# Reading an antibody interface with the ribonuclease VapC

The target is the ribonuclease VapC from the Bacteroidota/Chlorobiota group: MSVRNVVLDSSAWIEYILDGPNAGEYAKALQAPAERIIVPTVCIFEVYRSIERIVSVKEALAVTMSMQTFTVDILSEGRAREAAMISRTHALSTADAVIYATALAHNADLLTQDADFMKLPSVRYFKRSR

The starting design is an antibody Fv: VH: QVQLVESGGGLVKPGGSLRLSCAASGFPLIFESMSWVRQAPGKGLEWVGRIKSLVYGSTTDYAAPVKGRFTFSRDDSKNTLYLQMSSLKTEDTALYYCTTKARGLGRSSIAFLYWGQGTLVTVSS VL: DIQMTQSPSSLSASVGDRVTITCRASQSISNALNWYQQKPGKAPKFLIYAASNLAGGVPSRFRGSGSGTDFTLTISSLQPEDFATYYCQQGYSLPVTFGQGTKVEIK

Predicted structure:
């Protein structure tokens, strides 16, 4: 089997960082080589905003700088157009469409606990615990 | 691949000081709650203390026998955990392991997933 | 502090035997009981968490049970690689404490 790249959506990153119920699954995925872990810049935005609100600016900076040690994917013009088409086709929000477009562009599995992705190809879905 | 490598152990006289290192690879250390666990030769396991992840303030907790004598710290740029030991006693003689907290077990459930191979500290006259 | 007491301190068994190790907490720890396997010269290996859940890669012949104060580790059919010392550990409150260990030896 070929080794695929990995993308975590923003909720998966936050779950991992805060050690939520699914954190163990995401921790396993993050043991892959750093070049195979793709971080969309929209995930950096969403994680920064969340950690800043929960903890502080200092911790938000430190957390997102550690995310940058993996492979960062910027939102290019081409990616933006791909995400727009994906948003329409799969009824995804703007951020979700950018994240999924990034996973497709990098031949990656998207790891998520967001049910909006559950039926999509190349998605590894982890049910949220309530 | 996750790896934890302890170093800095050796022979020291009572009252002396020593700094242990735990170099982590395969994961960013700042996201982890880490513990030190020690094992005296031929004896069982004893928890020494922990340092919480960055988002939980990197706060520390120490077992009573070492409180005030041992200090944990973390250098995130080197992905390395440190244990500074001072006022060492013969009863501190042990193999010292660093270990990670297992993820996803809830707030009040501490388990140890990955372990290094340990570094030996001998406190003897 | 919560004291953890294991029984027996050691046992001798043959390959294929059923082995039972018990662990008692000095106060209730709900299901916050973990088990570790340690072979001579090696670090402990994470075996069971939350009383009854197998850690990744642990063979199904291992089984944990119990809650509250009384916990059991069972090996249904002992294999040559299972000769080791086993430790229970409570993760319920600080300080984290371990049982004194149970050595499983070849008969």
């Amino acid at each position: 089997m070929s080794v695929r790249n990995v993308v975590l959506d923003s909720s998966a990153w936050i779950e991992y960082i805060l050690d939520g119920p699914n954190a163990g699954e995401y921790a396993k995925a993050l043991q892959a080589p750093a070049e195979r872990i793709i971080v969309p810049t929209v995930c950096i935005f969403e994680v920064y905003r969340s950690i800043e609100r929960i903890v502080s600016v200092k911790e938000a900076l430190a957390v997102t700088m550690s995310m940058q040690t993996f492979t960062v994917d910027i939102l290019s013009e081409g990616r933006a157009r791909e995400a727009a088409m994906i948003s329409r086709t799969h009824a995804l929000s703007t951020a979700d469409a950018v994240i999924y477009a990034t996973a497709l562009a990098h031949n990656a599995d998207l790891l998520t606990q967001d049910a909006d992705f559950m039926k999509l190809p190349s998605v590894r879905y982890f049910k949220r615990s309530r | 691949q996750v790896q934890l490598v302890e170093s800095g152990g050796g022979l020291v006289k009572p009252g002396g000081s020593l700094r242990l290192s735990c170099a982590a690879s395969g994961f960013p250390l700042i996201f982890e709650s880490m513990s030190w666990v020690r094992q005296a030769p031929g004896k069982g396991l004893e928890w020494v203390g922990r340092i919480k992840s960055l988002v939980y303030g990197s706060t520390t907790d120490y077992a009573a026998p070492v409180k005030g004598r041992f200090t944990f710290s973390r250098d995130d740029s080197k992905n390395t955990l440190y244990l500074q030991m001072s006022s060492l006693k013969t009863e501190d003689t042990a193999l010292y392991y660093c270990t990670t907290k297992a993820r996803g077990l809830g707030r009040s459930s501490i388990a140890f997933l990955y372990w290094g191979q340990g570094t030996l500290v001998t406190v003897s006259s | 502090d919560i004291q953890m007491t294991q029984s027996p301190s050691s046992l001798s068994a043959s390959v294929g035997d059923r082995v039972t190790i018990t662990c008692r907490a000095s106060q209730s720890i709900s299901n916050a009981l973990n088990w570790y396997q340690q072979k001579p010269g090696k670090a402990p290996k994470f075996l069971i968490y939350a009383a009854s859940n197998l850690a990744g890669g642990v063979p199904s012949r291992f089984r944990g049970s119990g809650s509250g104060t009384d916990f059991t580790l069972t090996i249904s059919s002992l294999q040559p690689e299972d000769f080791a010392t086993y430790y229970c550990q409570q993760g319920y409150s600080l300080p984290v404490t371990f049982g004194q260990g149970t050595k499983v030896e070849i008969k």

The site is mostly helical. Tyr16, Ile17 and Leu18 lead into a loop bearing Asp19, followed by a helix carrying Ala23, Gly24, Ala27 and Gln31. Another stretch presents Glu59, Ala62, Val63, Ser66 and Phe70.

Antibody residues take the prefix H: (heavy) or L: (light), target residues take none, and numbering is sequential along each chain. All structures, and all judgments of whether a mutation helps, harms or maintains binding, are computed rather than measured.

## The three heavy-chain loops

What happens when H:Lys101Arg exchanges one positive side chain for another in CDR-H3?

Prediction: The swap is tolerated but brings no gain, so the starting design stays. The lysine forms a salt bridge with Asp19, whereas arginine finds no lasting partner, suggesting that this bridge is dispensable.

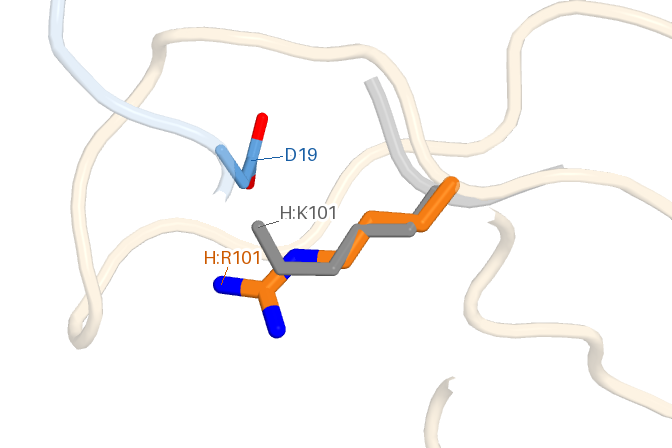
H:Lys101Arg beside Asp19, with the old side chain in gray, the new one in orange and the target in blue. These views use one predicted model apiece and draw its polar contacts as dashes; the text goes by what most predictions agree on, which may be fewer bonds.

How does H:Gly26Thr/Val55Ala/Lys101Pro, which alters all three loops, fare?

Prediction: The mutant is computed to be highly unfavorable and is dropped. H:Thr26 reaches Ala34, but H:Ala55 keeps only Leu18, giving up Ile17 and the target's own Val55. The H:Lys101 salt bridge disappears, the antibody shifts, and H:Tyr56 moves from Leu18 to Asp19. Lost hydrophobic packing may contribute, though no mutation is isolated.

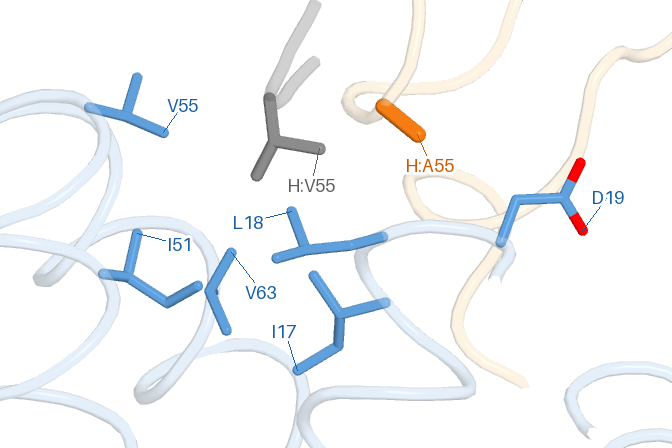
H:Val55Ala among target residues including Ile17, Leu18 and Val55.

What does H:Pro28Leu do in CDR-H1?

Prediction: It is advantageous, and this mutant becomes the best design so far. Proline rests against Phe70, while leucine meets both Phe70 and Ser66. The longer nonpolar side chain probably covers this patch more fully.

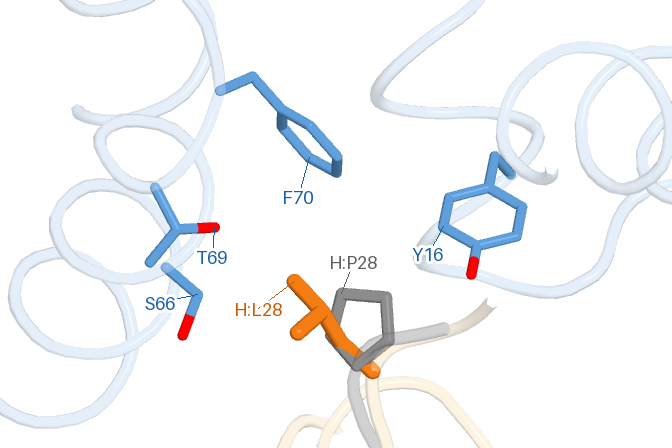
H:Pro28Leu with Tyr16, Ser66, Thr69 and Phe70.

With that leucine in place, what follows from H:Glu32His/Leu54Val/Arg103Pro?

Prediction: The trio is expected to stabilize the complex and is carried forward. H:His32 preserves a hydrogen bond to Tyr16 and adds packing against it, while H:Val54 draws back from Glu59. H:Pro103 gives up arginine's contacts with Tyr16 and Asp19, including a salt bridge, to lie along Ala23, Gly24 and Ala27. A compact ring plausibly suits these small residues, but the credit belongs to the combination.

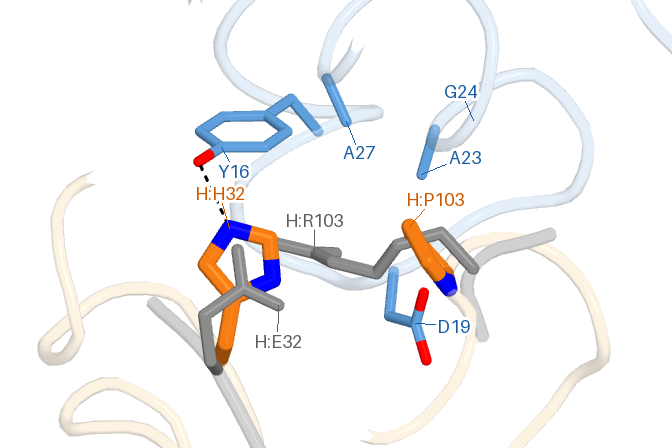
H:Arg103Pro and H:Glu32His with Tyr16, Asp19, Ala23, Gly24 and Ala27.

## CDR-H1 and CDR-H2 along Tyr16, Leu18 and Ser66

How does the interface respond to H:Tyr56Asp in CDR-H2?

Prediction: The result is a loss, so tyrosine stays. Its ring lies against Leu18, and it hydrogen-bonds to that residue's backbone. Aspartate does neither, being presumably too short and polar, and new packing between H:Ile30 and Ser66 does not compensate.

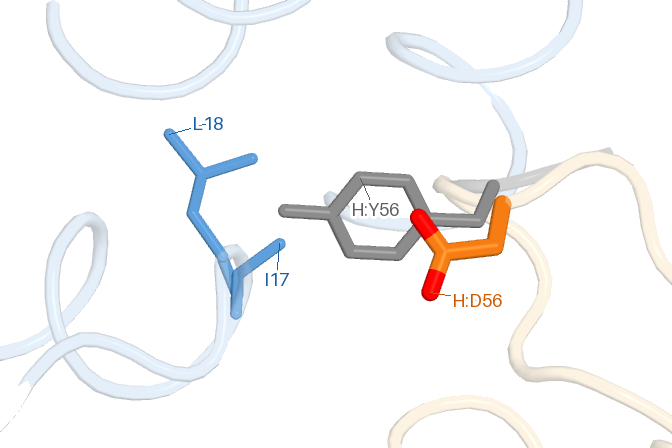
H:Tyr56Asp beside Ile17 and Leu18.

What is the effect of H:Phe31Met/His32Asn/Ser53Gly?

Prediction: It is very damaging and is discarded. H:Met31 retains phenylalanine's contacts with Tyr16, Ile17 and Val63 but misses Ser66. H:Asn32 hydrogen-bonds to Tyr16 without histidine's packing, and H:53 has no stable contact before or after. H:Leu28 also slips off Ser66, and H:Tyr56 stops packing against Leu18. Removing two neighboring rings may loosen the whole fit.

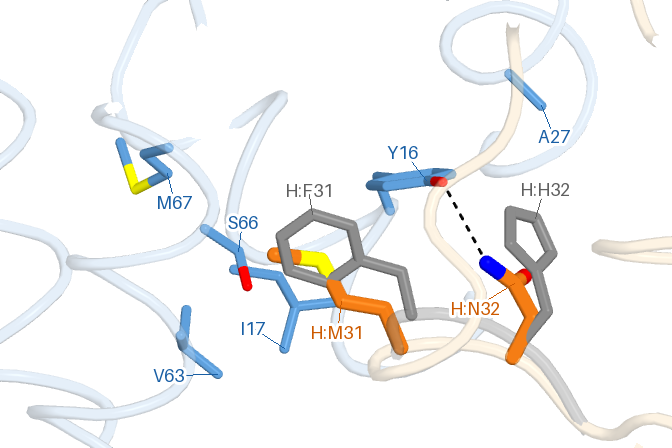
H:Phe31Met and H:His32Asn near Tyr16, Ile17, Val63 and Ser66.

What if H:Ile30Thr introduces a hydroxyl into CDR-H1?

Prediction: The mutation is neutral and is not kept. Isoleucine only grazes Ala62 and Ser66, whereas threonine hydrogen-bonds to Ser66. The new bond may simply replace one with water.

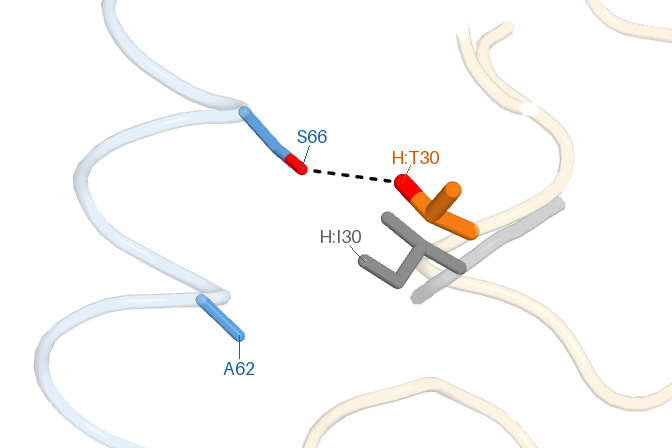
H:Ile30Thr next to Ala62 and Ser66.

And the same side chain two positions earlier, in H:Leu28Thr?

Prediction: Here it is computed to be strongly unfavorable, and leucine remains. Packing against Ser66 and Phe70 dwindles to a faint touch on Ser66. A short, polar side chain seems a poor partner for the Phe70 ring.

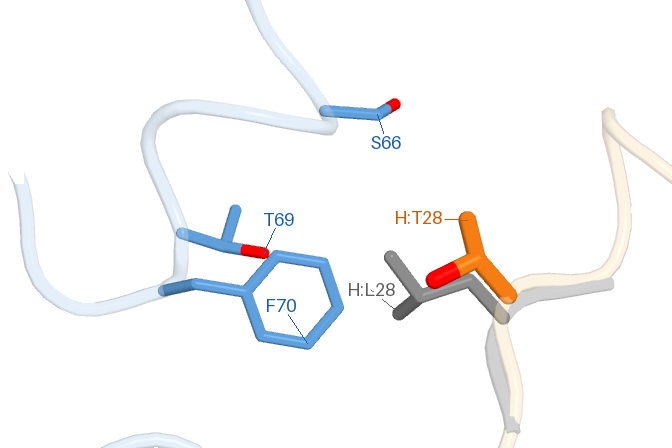
H:Leu28Thr with Ser66, Thr69 and Phe70.

What comes of H:Ser53Lys/Val55Ala in CDR-H2?

Prediction: The pair greatly destabilizes the modelled complex and is set aside. Unlike serine, H:Lys53 hydrogen-bonds to the backbone of Tyr16 and Ile17. However, H:Ala55 keeps Ile17 while losing Leu18 and Ile51, and H:Tyr56 loses its Leu18 packing too. Added contacts from H:Ile30 to Ser66 and H:Phe31 to Trp13 do not rescue it. Both mutants containing H:Ala55 fare badly, which hints that valine's bulk matters.

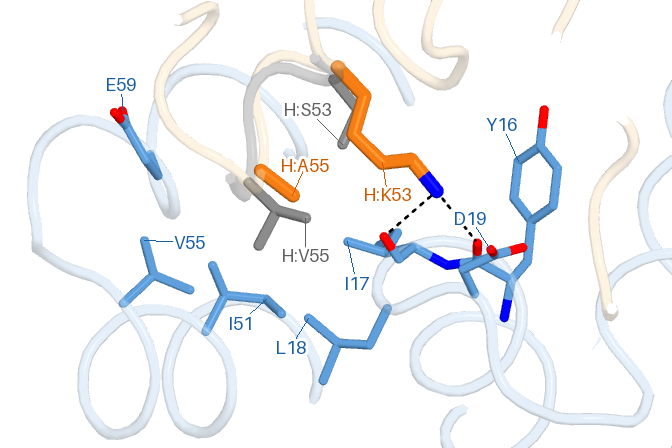
H:Val55Ala and H:Ser53Lys around Tyr16, Ile17, Leu18 and Ile51.

Where does H:Leu28Thr/Ser53Gly/Tyr56Leu lead?

Prediction: It leads to a large loss, and none of it is kept. H:Thr28 merely brushes the target, H:Gly53 stays out of steady contact, and H:Leu56 loses tyrosine's hold on Leu18. H:Leu28Thr is very damaging alone, so the cost of the other two is unclear.

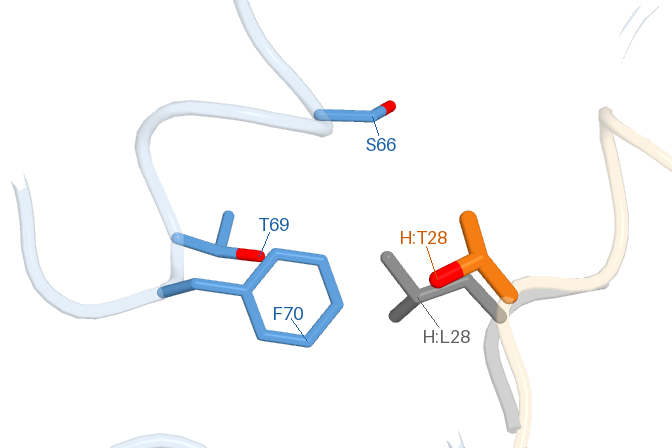
H:Leu28Thr facing Ser66, Thr69 and Phe70.

How do the two conservative mutations in H:Tyr56Phe/Lys101Arg behave?

Prediction: They are tolerated, leaving the best design so far unchanged. H:Phe56 lacks the backbone hydrogen bond but still leans on Leu18, and H:Arg101 again forgoes the Asp19 salt bridge. At H:56, the ring appears to matter more than the hydroxyl.

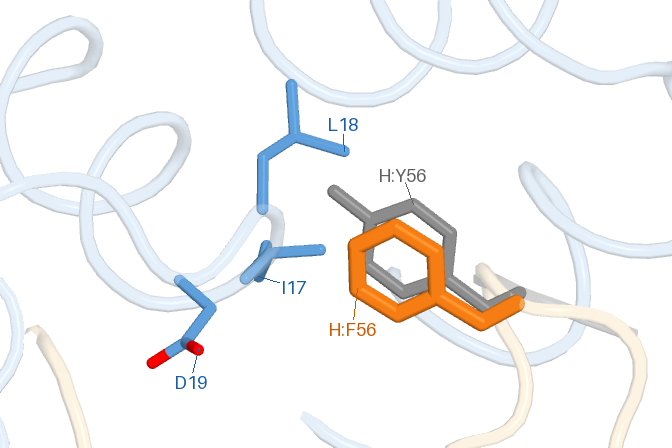
H:Tyr56Phe with Ile17, Leu18 and Asp19.

What happens when H:His32Leu places an aliphatic side chain opposite Tyr16?

Prediction: The complex is expected to be sharply destabilized, so histidine stays. Histidine both packs against Tyr16 and hydrogen-bonds to it, while leucine scarcely reaches it. This spot seems to call for polarity and shape more than hydrophobicity.

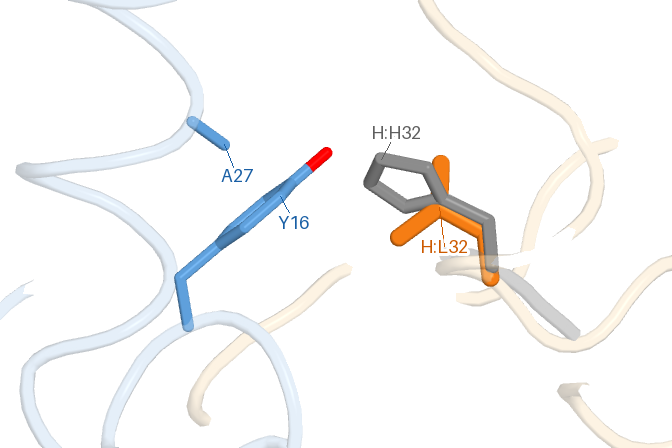
H:His32Leu beside Tyr16 and Ala27.

## Around Glu59, Asp19 and Gln31

What does the added bulk of H:Val54Phe/Gly104His do?

Prediction: It is highly damaging and is not adopted. H:Phe54 turns valine's glancing contacts into packing with Lys58, Glu59 and Ala62. H:His104 keeps glycine's backbone hydrogen bond to Asp19, adds one to Gly24, and presses against Asp19, Gly20 and Pro21. Although H:Val55 loses Leu18, the contacts do not readily explain so large a loss.

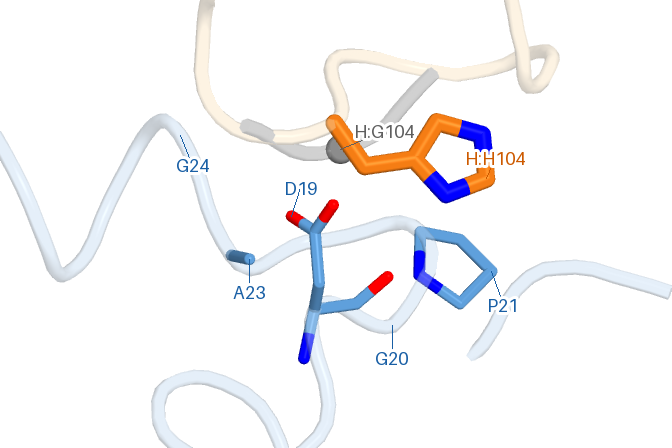
H:Gly104His with Asp19, Gly20, Pro21, Ala23 and Gly24.

How does H:Ile30Phe/Phe31Lys/Lys101Glu compare with the best design so far?

Prediction: It is computed to be far less favorable and is dropped. The antibody cannot be placed reliably, so its new contacts are unknown. Possible causes include putting a charge where H:Phe31 meets Tyr16, Ile17 and Val63, and an acid where H:Lys101 pairs with Asp19.

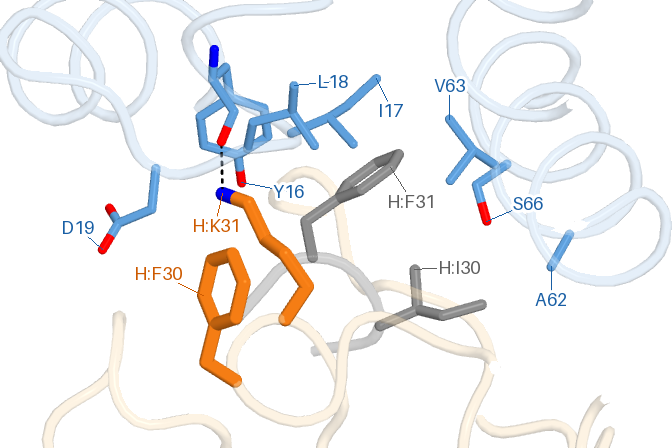
H:Phe31Lys and H:Ile30Phe with target residues including Tyr16, Ile17, Val63 and Ser66.

What about H:Leu28Ile/Val54Asp?

Prediction: A large loss is expected, and neither mutation is retained. The bound arrangement is too uncertain for contacts to be read. Isoleucine's branching might disturb the fit that leucine has with Phe70, or aspartate might repel nearby Glu59.

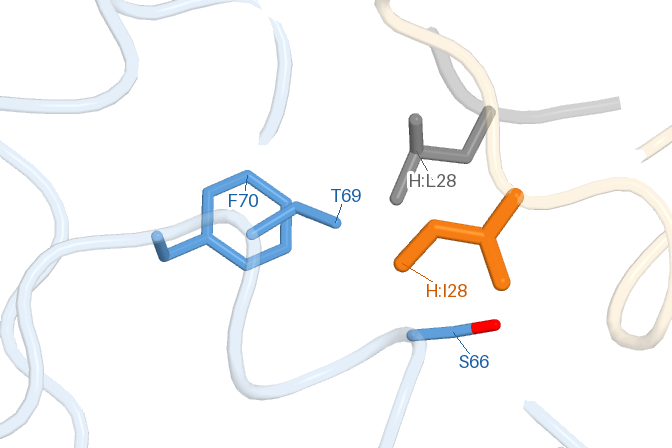
H:Leu28Ile with Ser66, Thr69 and Phe70.

What does H:Leu29Ile/Gly57Lys do at two positions with no lasting target contact?

Prediction: The pair is advantageous and gives the new best design so far. H:Ile29 remains out of contact, while H:Lys57 settles against Glu59. Meanwhile, H:Leu28 releases Ser66 and H:Val55 releases Leu18. A positive charge near the acid may help, but no salt bridge appears, and H:Ile29 could act by shaping its loop.

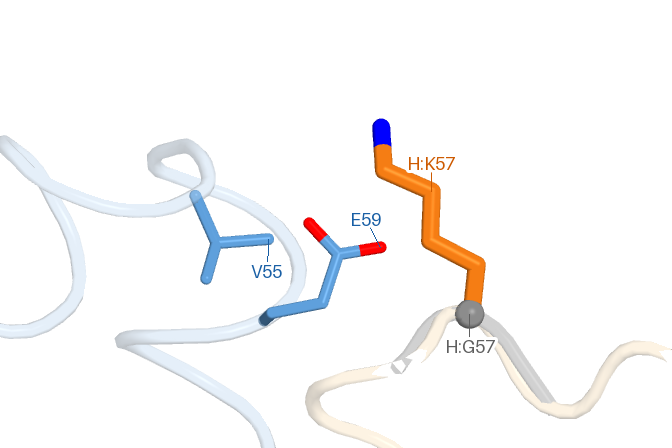
H:Gly57Lys near the target's Val55 and Glu59.

What changes when H:Tyr114His puts a smaller ring in CDR-H3?

Prediction: The mutation is tolerated, with no gain, so tyrosine stays. Its hydrogen bond to Gln31 fades to a light touch with histidine, and H:Leu28 regains Ser66. That bond appears to be nonessential.

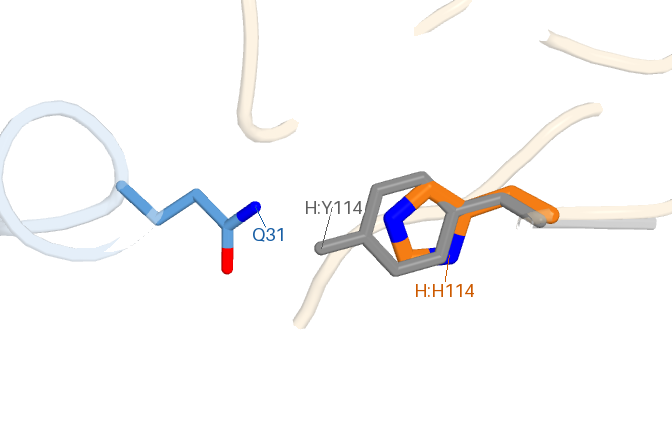
H:Tyr114His beside Gln31.

## The whole interface

The best design overall carries H:Pro28Leu/Leu29Ile/Glu32His/Leu54Val/Gly57Lys/Arg103Pro. It is a large predicted gain over the start, with a confidently modelled interface formed by the heavy chain.

Its sequence is: VH: QVQLVESGGGLVKPGGSLRLSCAASGFLIIFHSMSWVRQAPGKGLEWVGRIKSVVYKSTTDYAAPVKGRFTFSRDDSKNTLYLQMSSLKTEDTALYYCTTKAPGLGRSSIAFLYWGQGTLVTVSS VL: DIQMTQSPSSLSASVGDRVTITCRASQSISNALNWYQQKPGKAPKFLIYAASNLAGGVPSRFRGSGSGTDFTLTISSLQPEDFATYYCQQGYSLPVTFGQGTKVEIK

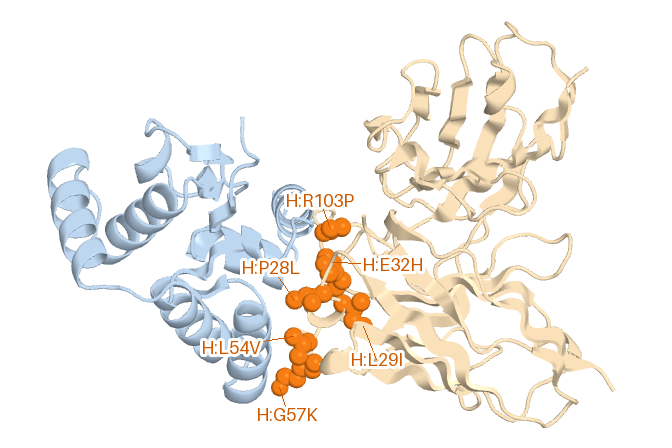
The final complex, with the target in pale blue, the antibody in pale orange and side chains that differ from the start as orange spheres.

The predictions favor leucine at H:28 against Phe70, histidine at H:32 to pack and hydrogen-bond with Tyr16, and an aromatic ring at H:56 over Leu18. On the less direct evidence of combined mutations, they also favor H:Phe31 amid Tyr16, Ile17 and Val63, H:Val55 against Ile17, compact H:Pro103 along Ala23 to Ala27, and H:Lys57 beside Glu59, accompanied by H:Ile29.

Several polar contacts look optional, including those from H:101 to Asp19 and H:114 to Gln31. The predictions argue against short polar side chains at H:28 and H:56 and against leucine at H:32. More tentatively, they discourage replacing H:Phe31, shrinking H:Val55, or enlarging H:54 and H:104 together. Overall, they favor a well-matched fit around Tyr16, Ile17, Leu18 and Phe70 over simply adding contacts.